# A minibinder against a Streptomyces Nudix hydrolase domain-containing protein

Target sequence: MKKRVGSSPGVRTEGGGRGVVSRASPGAQSLNASGRPRSQGPRQVVAVILMWRGRIGLFKRSGSVQHDAGLWHCITGYLDADSDPVRQAIQEIWEETLLPARALEQLTAGPTLRLADPRGGPDWTVHTFLACTSQRRLTLNWEHKAYRWVRPGKLPQFDGQVAWLTDVLRAVDSLPSAKARDGVAS

Starting binder: MTEEERDEAYIQRLWRRLTEAFRRIFKEAGGRVGFEEWLRLFEALADRLERIFEEAAERLRRRRGR

Predicted structure:
Amino acid sequence: MKKRVGSSPGVRTEGGGRGVVSRASPGAQSLNASGRPRSQGPRQVVAVILMWRGRIGLFKRSGSVQHDAGLWHCITGYLDADSDPVRQAIQEIWEETLLPARALEQLTAGPTLRLADPRGGPDWTVHTFLACTSQRRLTLNWEHKAYRWVRPGKLPQFDGQVAWLTDVLRAVDSLPSAKARDGVAS
Amino acid sequence: MTEEERDEAYIQRLWRRLTEAFRRIFKEAGGRVGFEEWLRLFEALADRLERIFEEAAERLRRRRGR
Repeated sequence: MKKRVGSSPGVRTEGGGRGVVSRASPGAQSLNASGRPRSQGPRQVVAVILMWRGRIGLFKRSGSVQHDAGLWHCITGYLDADSDPVRQAIQEIWEETLLPARALEQLTAGPTLRLADPRGGPDWTVHTFLACTSQRRLTLNWEHKAYRWVRPGKLPQFDGQVAWLTDVLRAVDSLPSAKARDGVAS
Repeated sequence: MTEEERDEAYIQRLWRRLTEAFRRIFKEAGGRVGFEEWLRLFEALADRLERIFEEAAERLRRRRGR
């Protein structure tokens, strides 16, 4: 019921399966570059909520990206079938922010979400993650042009979010966070 | 346009080229080695690239003075 693990060796994965679908698509068109098995099965992405001191990292997508340009989102990347979502999450975090895995005080898998493809294709599978860092300063790559650390209570005031960002936020909201160790010994 | 802004843009373009190349390499290697070995290799490469970019940025700032 309450699974508040204080500082265990990092087994923070919850059995994902509870994530209930929402109807946003994480950008379907560019996935078929060499499209064998992917056109026949669910398309997959990783999505990482990166936090610093209880604030959520939002990243403004560059005008040069294919989908959702100019909107605020979390860290995302495509995942080939049978690939390891954890490795992909580590790689996407580093490529988009220059944070190596050692700068992460936590990386925890959340529930996997299914999102409907607006074109009627196979559902998207979204592997969610919660990551925490002590580093406030990030170096963004070409895919984003700005970032902000936003308190969760201020999110409703943040215009221009990618539609399915809220689904990822809800998915990881129940995960225990290493940063909460300050106020709780239990 | 400042020299500092031009230098940063150059570093970002270099970063893009290198990360695109390494993304392909690490995706292809990901299924061939176990996670612990993959992580060690990834961290070692990330460390070296980060140091290279930091050194390049610092050298460009010094050439401009303050």

Every structure and every effect on binding described here is computed rather than measured.

## Around the target's Arg87

Phe35, on the binder's second helix, rests against the target's Val86, Arg87 and Ile90. Is the Phe35Asn variant predicted to be the better binder? No, it is predicted worse, and the starting design remains the running best. The variant cannot be placed reliably, probably because a small polar amide is a poor cover for this largely nonpolar patch.

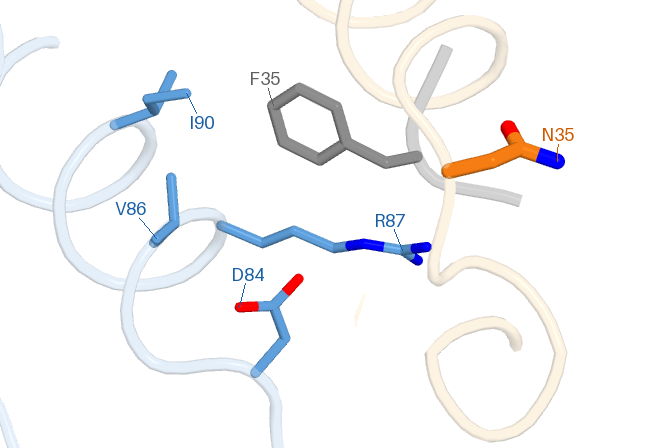
Phe35Asn laid onto the earlier pose, with the old side chain gray, the new one orange, and target Val86, Arg87 and Ile90 blue. In every panel, a dashed line is a polar contact in that particular model; the text goes by what most predictions agree on, which may be fewer bonds.

On the binder's first helix, Phe22 has no steady partner, while Gly30 makes a backbone hydrogen bond to target Arg87. If Phe22Ala/Gly30Glu were made, would binding suffer? No, predicted binding improves greatly, and both substitutions are carried forward. Ala22 meets target Trp94, and Glu30 lies against target Ser83, Asp84 and Arg87, hydrogen bonding to the Asp84 backbone. Binder Phe26 and Trp38 also reach target Gln91. Removing a bulky ring may let the helix settle while glutamate secures its end, but their shares cannot be separated.

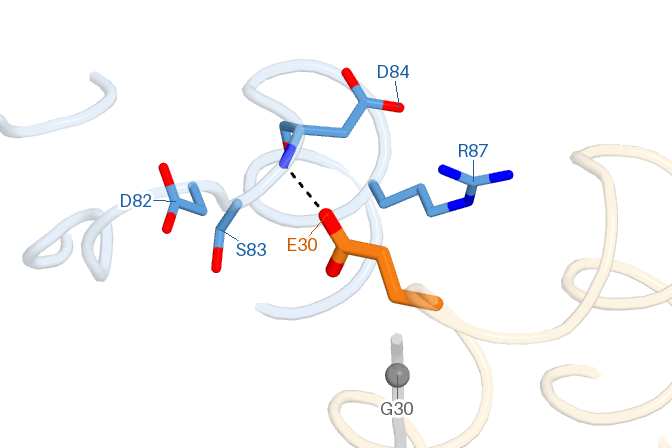
Gly30Glu beside target Ser83, Asp84 and Arg87.

Binder Lys27 forms a salt bridge with target Asp80 and a hydrogen bond to Ser83. Would Lys27Thr bind more weakly than the running best, or more strongly? Much more weakly, by prediction, with no dependable pose. Threonine probably lacks both the reach and the charge to engage this acidic loop.

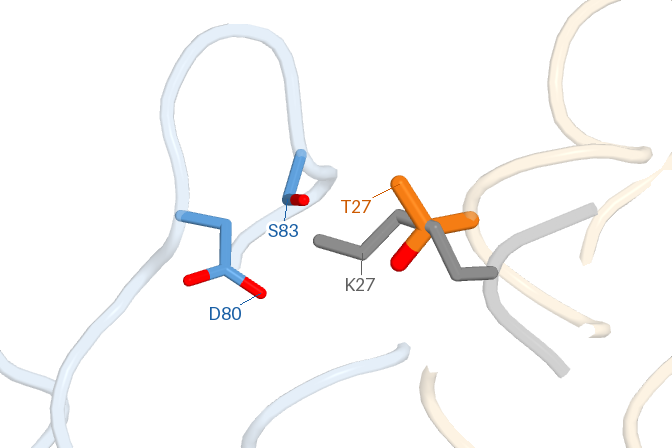
Lys27Thr laid onto the earlier pose, near target Asp80 and Ser83.

Binder Phe35 still covers target Val86, Arg87 and Ile90, whereas binder Glu54 has no lasting contact. Is Phe35Ile/Glu54Asp predicted to be the better binder? No, far worse. Ile35 keeps only Arg87, and Asp54 finds no partner. The uncovered nonpolar patch is the likelier cause, though neither substitution is tested alone.

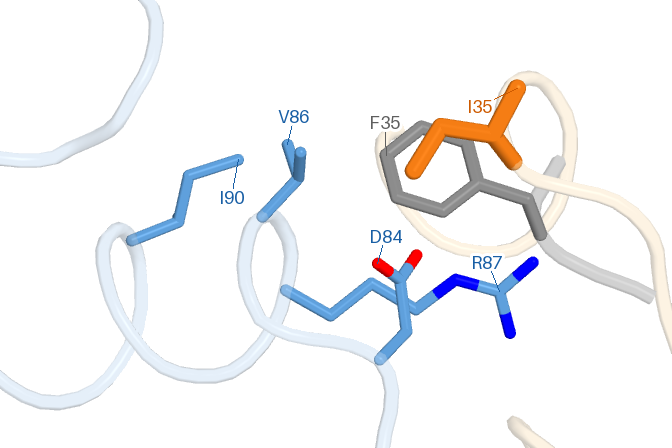
Phe35Ile beside target Val86, Arg87 and Ile90.

## The target helix from Gln91 to Glu95

Binder Arg23 pairs its charge with target Glu92 and Glu95. If Arg23Pro were made, would binding suffer? Yes, it is predicted to suffer badly, and no clear binding arrangement emerges. Proline cannot form salt bridges and tends to break helices, so it may do two kinds of damage at once.

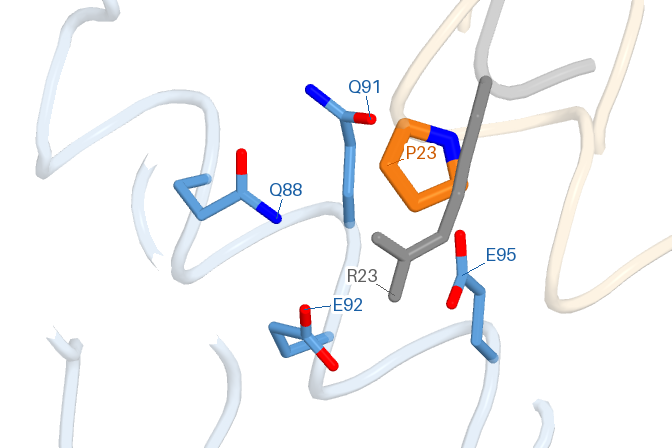
Arg23Pro laid onto the earlier pose, near target Glu92 and Glu95.

Binder Phe26 touches target Gln91 and Trp94, and binder Leu49 also touches Trp94. Would Phe26Leu/Leu49Val bind more weakly or more strongly? More strongly, the prediction says, and this pair joins the running best. Leu26 keeps Gln91, Val49 keeps Trp94, and the binder shifts, gaining a salt bridge from Glu30 to target Arg87 while giving up some packing elsewhere. Smaller nonpolar side chains may let the helices sit more comfortably.

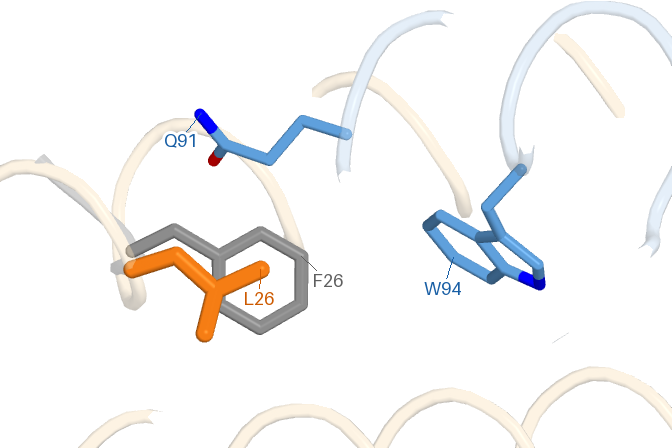
Phe26Leu beside target Gln91 and Trp94.

## The target's Trp142 loop and charged patches

Binder Gln12 leans on target Trp142 and hydrogen bonds to its backbone, while binder Asp47 forms a salt bridge with target Arg102. Is Gln12Phe/Asp47Tyr predicted to be the better binder? No, it is comparable, and is not kept. Phe12 lies against target Asn141 and Trp142, Tyr47 has no steady partner, and binder Glu30 loses its salt bridge. New packing may offset the lost polar contacts, or those contacts may matter little.

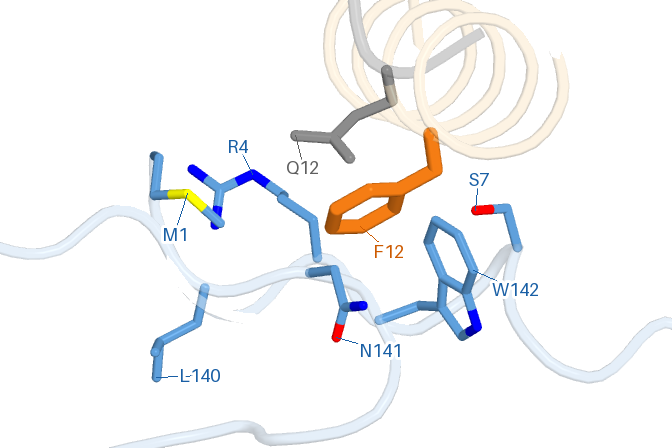
Gln12Phe beside target Leu140, Asn141 and Trp142.

Binder Trp15 hydrogen bonds to the backbone of target Glu95 and spreads over Leu98 and the loop from Thr139 to Asn141. Binder Phe53 also touches Leu98. If Trp15His/Phe53Ala were made, would binding suffer? No, it is predicted to hold steady, and the running best stands. In a shifted pose, His15 only grazes Leu98 and Ala53 makes no stable contact. The contacts do not explain why so much can be lost so cheaply.

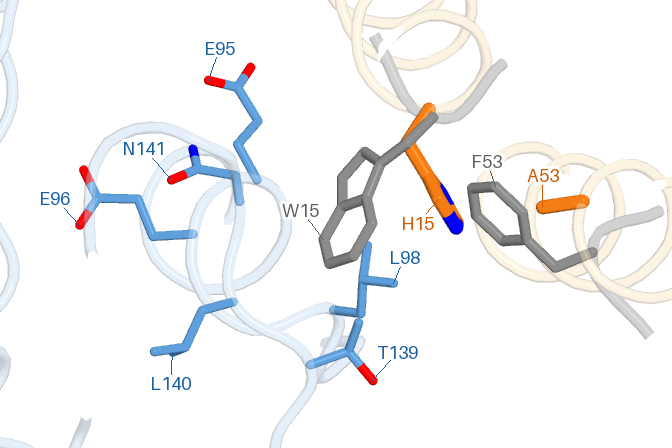
Trp15His/Phe53Ala near target Glu95, Leu98 and Thr139 to Asn141.

Binder Arg23 pairs with target Glu92 and Glu95. Binder Glu43 pairs with target Arg102 and hydrogen bonds to the backbone of Ala101 and Arg102. Would Arg23Val/Glu43Arg bind more weakly or more strongly? Weaker binding is expected. The pose moves, Val23 merely touches Glu95, and Arg43 holds nothing steadily. Lost charge pairing at either site could be responsible, since valine is neutral and arginine carries the same charge as Arg102.

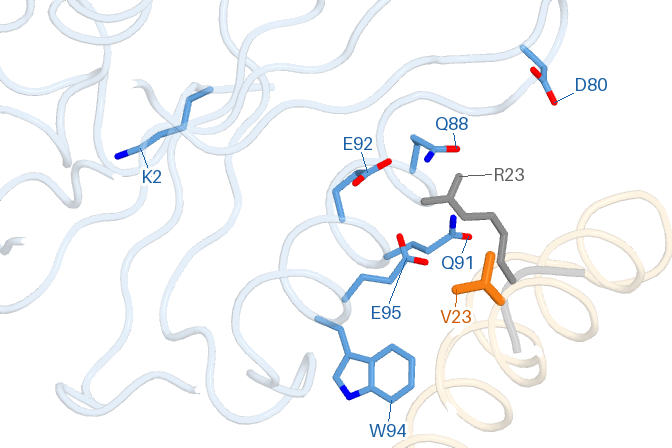
Arg23Val near target Asp80, Glu92 and Glu95.

## Where the two binder helices meet the target

Binder Trp38 lies across target Arg87, Ile90 and Gln91, and binder Asp47 pairs with target Arg102. Is Trp38Gln/Asp47Tyr predicted to be the better binder? No, far worse, and its position on the target is uncertain. Because Asp47Tyr is tolerated alongside Gln12Phe, suspicion falls on Trp38Gln, which trades a broad ring for a narrow polar side chain.

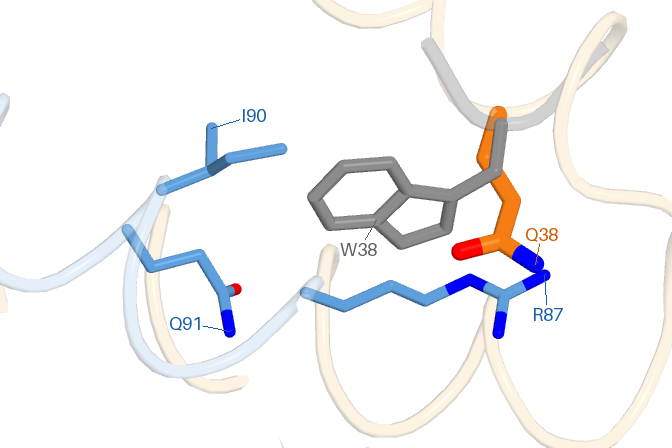
Trp38Gln laid onto the earlier pose, near target Arg87, Ile90 and Gln91.

Binder Thr19 touches target Trp94, and binder Phe35 covers target Val86, Arg87 and Ile90. Would binding suffer with Thr19Val/Phe35Asn? Yes, the predicted loss is large, and no reliable pose is found. Phe35Asn is harmful by itself in the starting design, so it probably contributes here, while the effect of Thr19Val remains unknown.

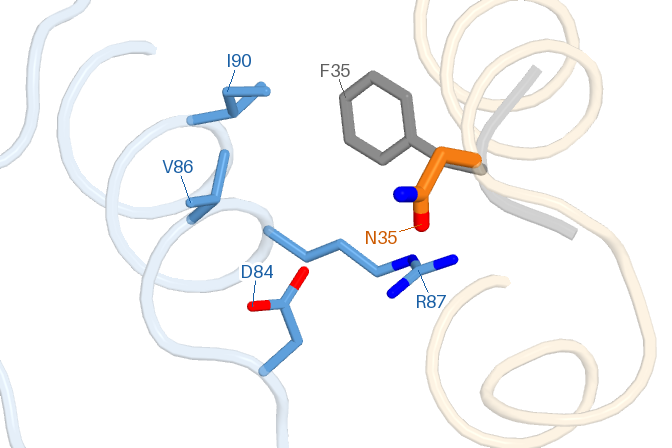
Phe35Asn laid onto the earlier pose, near target Val86, Arg87 and Ile90.

Binder Glu20 just brushes target Met1, and binder Leu26 rests on target Gln91. Would Glu20Arg/Leu26Val bind more weakly or more strongly? Far more weakly, as modelled, with no settled placement. Valine may be too short for Gln91 and suits a helix less well than leucine, but the charge reversal could also matter.

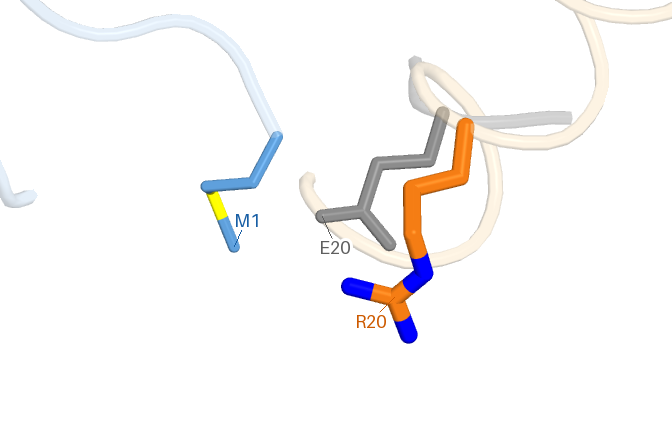
Glu20Arg laid onto the earlier pose, near target Met1.

Binder Arg16 lies against target Trp142, and Val33, in the binder's loop, skims target Arg87. Is Arg16Glu/Val33Ile predicted to be the better binder? No, about the same, so neither substitution is kept. Glu16 retains the packing and adds a hydrogen bond to Trp142, while Ile33 stays marginal. The tryptophan seems to accept a neighbor of either charge.

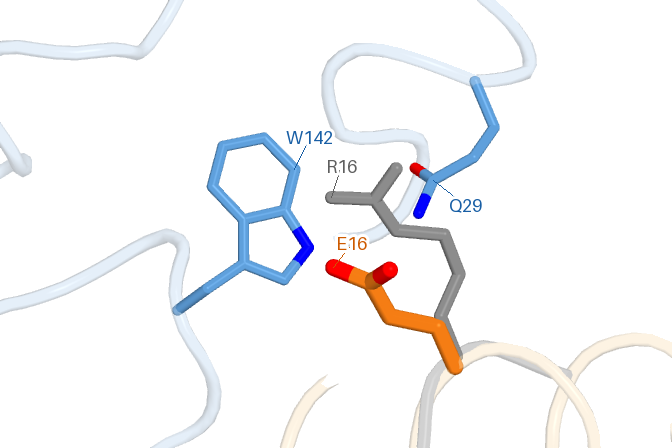
Arg16Glu near target Gln29 and Trp142, with the old binder laid onto the new pose.

Binder Gln12 hydrogen bonds to the backbone of target Trp142, while binder Phe35 sits on target Val86, Arg87 and Ile90. If Gln12Leu/Phe35Ile were made, would binding suffer? Yes, heavily in the prediction, which yields no trustworthy pose. Leucine cannot make glutamine's side-chain hydrogen bond, but neither can the tolerated Phe12. That points toward Phe35Ile, which also features in an earlier large loss.

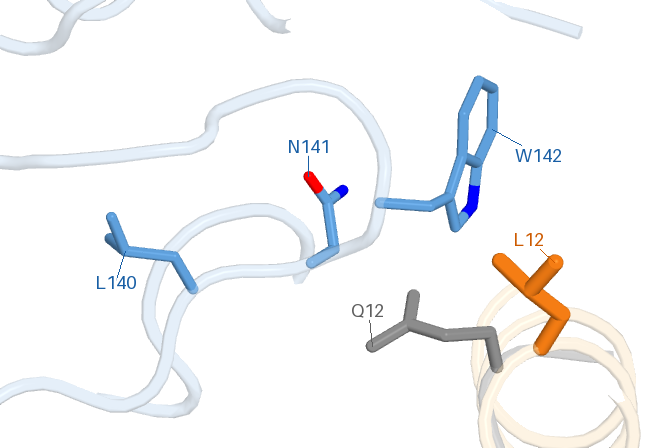
Gln12Leu laid onto the earlier pose, near target Leu140, Asn141 and Trp142.

Binder Glu30 engages target Ser83, Arg87 and the Asp84 backbone, and binder Phe42 nestles among target Ile90, Trp94, Pro100 and Ala101. Would Glu30His/Phe42Ile bind more weakly or more strongly? Much weaker binding is predicted. In a shifted pose, His30 hydrogen bonds to target Arg87 and the Asp82 backbone, and Ile42 touches only Gln91 and Trp94. Isoleucine may underfill the space the ring occupied, though the lost Glu30 contacts could share the blame.

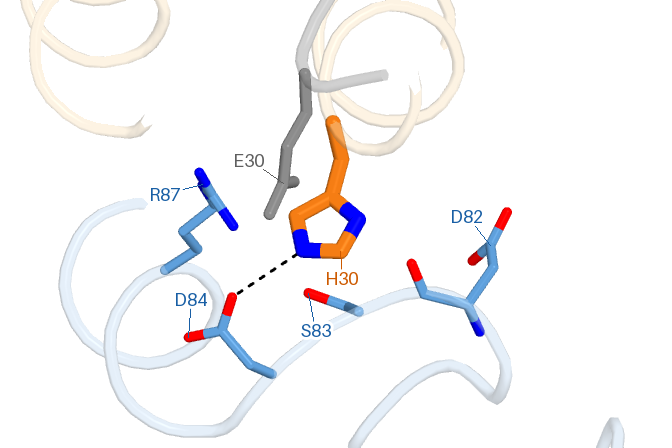
Glu30His beside target Asp82, Ser83, Asp84 and Arg87.

## The target from Trp94 to Arg102

Binder Phe53 rests on target Leu98. Is Phe53Leu predicted to be the better binder? Yes, and it becomes the running best. Leu53 touches the same Leu98, while binder Lys27 loses its packing against target Asp80 and binder Glu30 its salt bridge with target Arg87. Leucine may fit more easily than a rigid ring, but the contacts alone do not explain the gain.

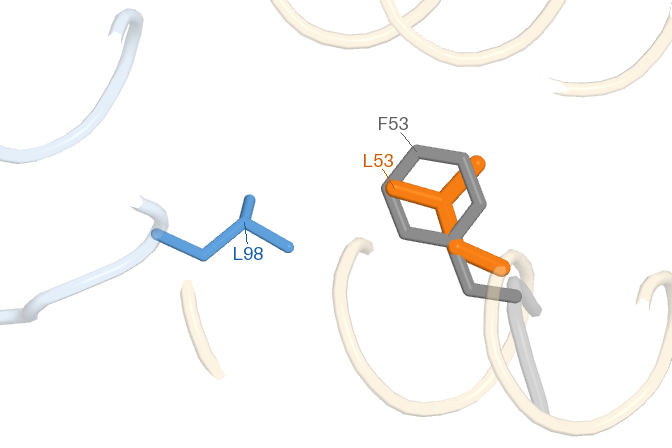
Phe53Leu beside target Leu98.

Binder Gln12 now hydrogen bonds to the backbone of target Leu140 and Trp142. Binder Glu43 does likewise at target Ala101 and Arg102, besides pairing with that arginine. Would binding suffer with Gln12Val/Glu43Phe? Yes, predicted binding falls sharply. Val12 still touches Trp142, and Phe43 touches Ala101 and Arg102, but the polar bonds are gone. Since position 12 has tolerated a nonpolar residue, losing Glu43 seems the likelier cause.

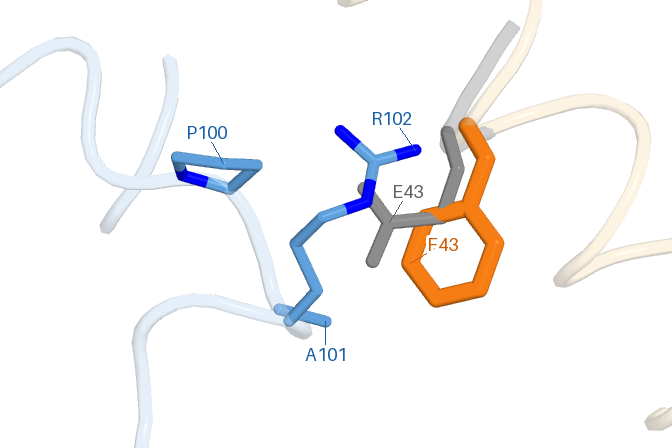
Glu43Phe beside target Pro100, Ala101 and Arg102.

Binder Val49 touches target Trp94. Would Val49Thr bind more weakly or more strongly? Probably neither, as the two are predicted roughly equal, and valine stays. Threonine keeps the Trp94 contact, presumably because its shape is so close to valine's.

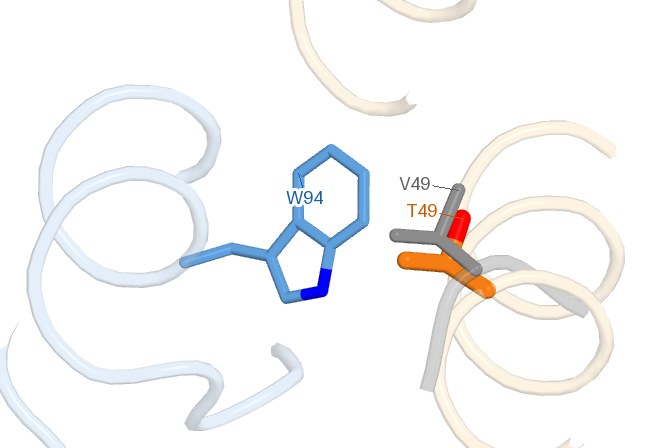
Val49Thr beside target Trp94.

## The interface as a whole

The overall best carries Phe22Ala/Phe26Leu/Gly30Glu/Leu49Val/Phe53Leu and is predicted to bind far better than the starting design.

Its sequence: MTEEERDEAYIQRLWRRLTEAARRILKEAEGRVGFEEWLRLFEALADRVERILEEAAERLRRRRGR

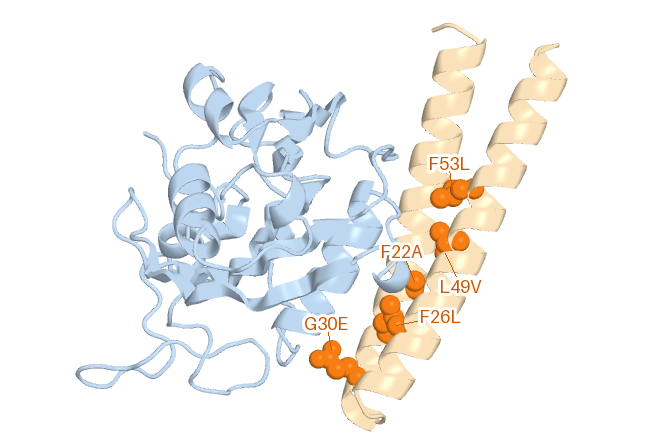
The final complex, with the target pale blue, the binder pale orange, and side chains that differ from the start as orange spheres.

What does this target want from a binder? The predictions favor large aromatic side chains at binder positions 35, 38 and 42, covering the target helix from Val86 to Trp94. The evidence is firmest for Phe35, as the other two are changed only in pairs. Nearby they favor more modest nonpolar residues in the binder: Ala22 and Val49 against target Trp94, Leu26 against Gln91, and Leu53 against Leu98.

Around this core, the predictions favor long charged side chains: binder Arg23 facing target Glu92 and Glu95, Lys27 reaching the target's Asp80 loop, Glu30 at the target's Asp84 backbone, and Glu43 at target Ala101 and Arg102. Binder positions 12, 15, 16, 33 and 47 appear more forgiving, even where their contacts look extensive.

They argue against shrinking the central aromatics, putting proline in the first helix, and removing or reversing the charges at binder positions 23, 27 and 43.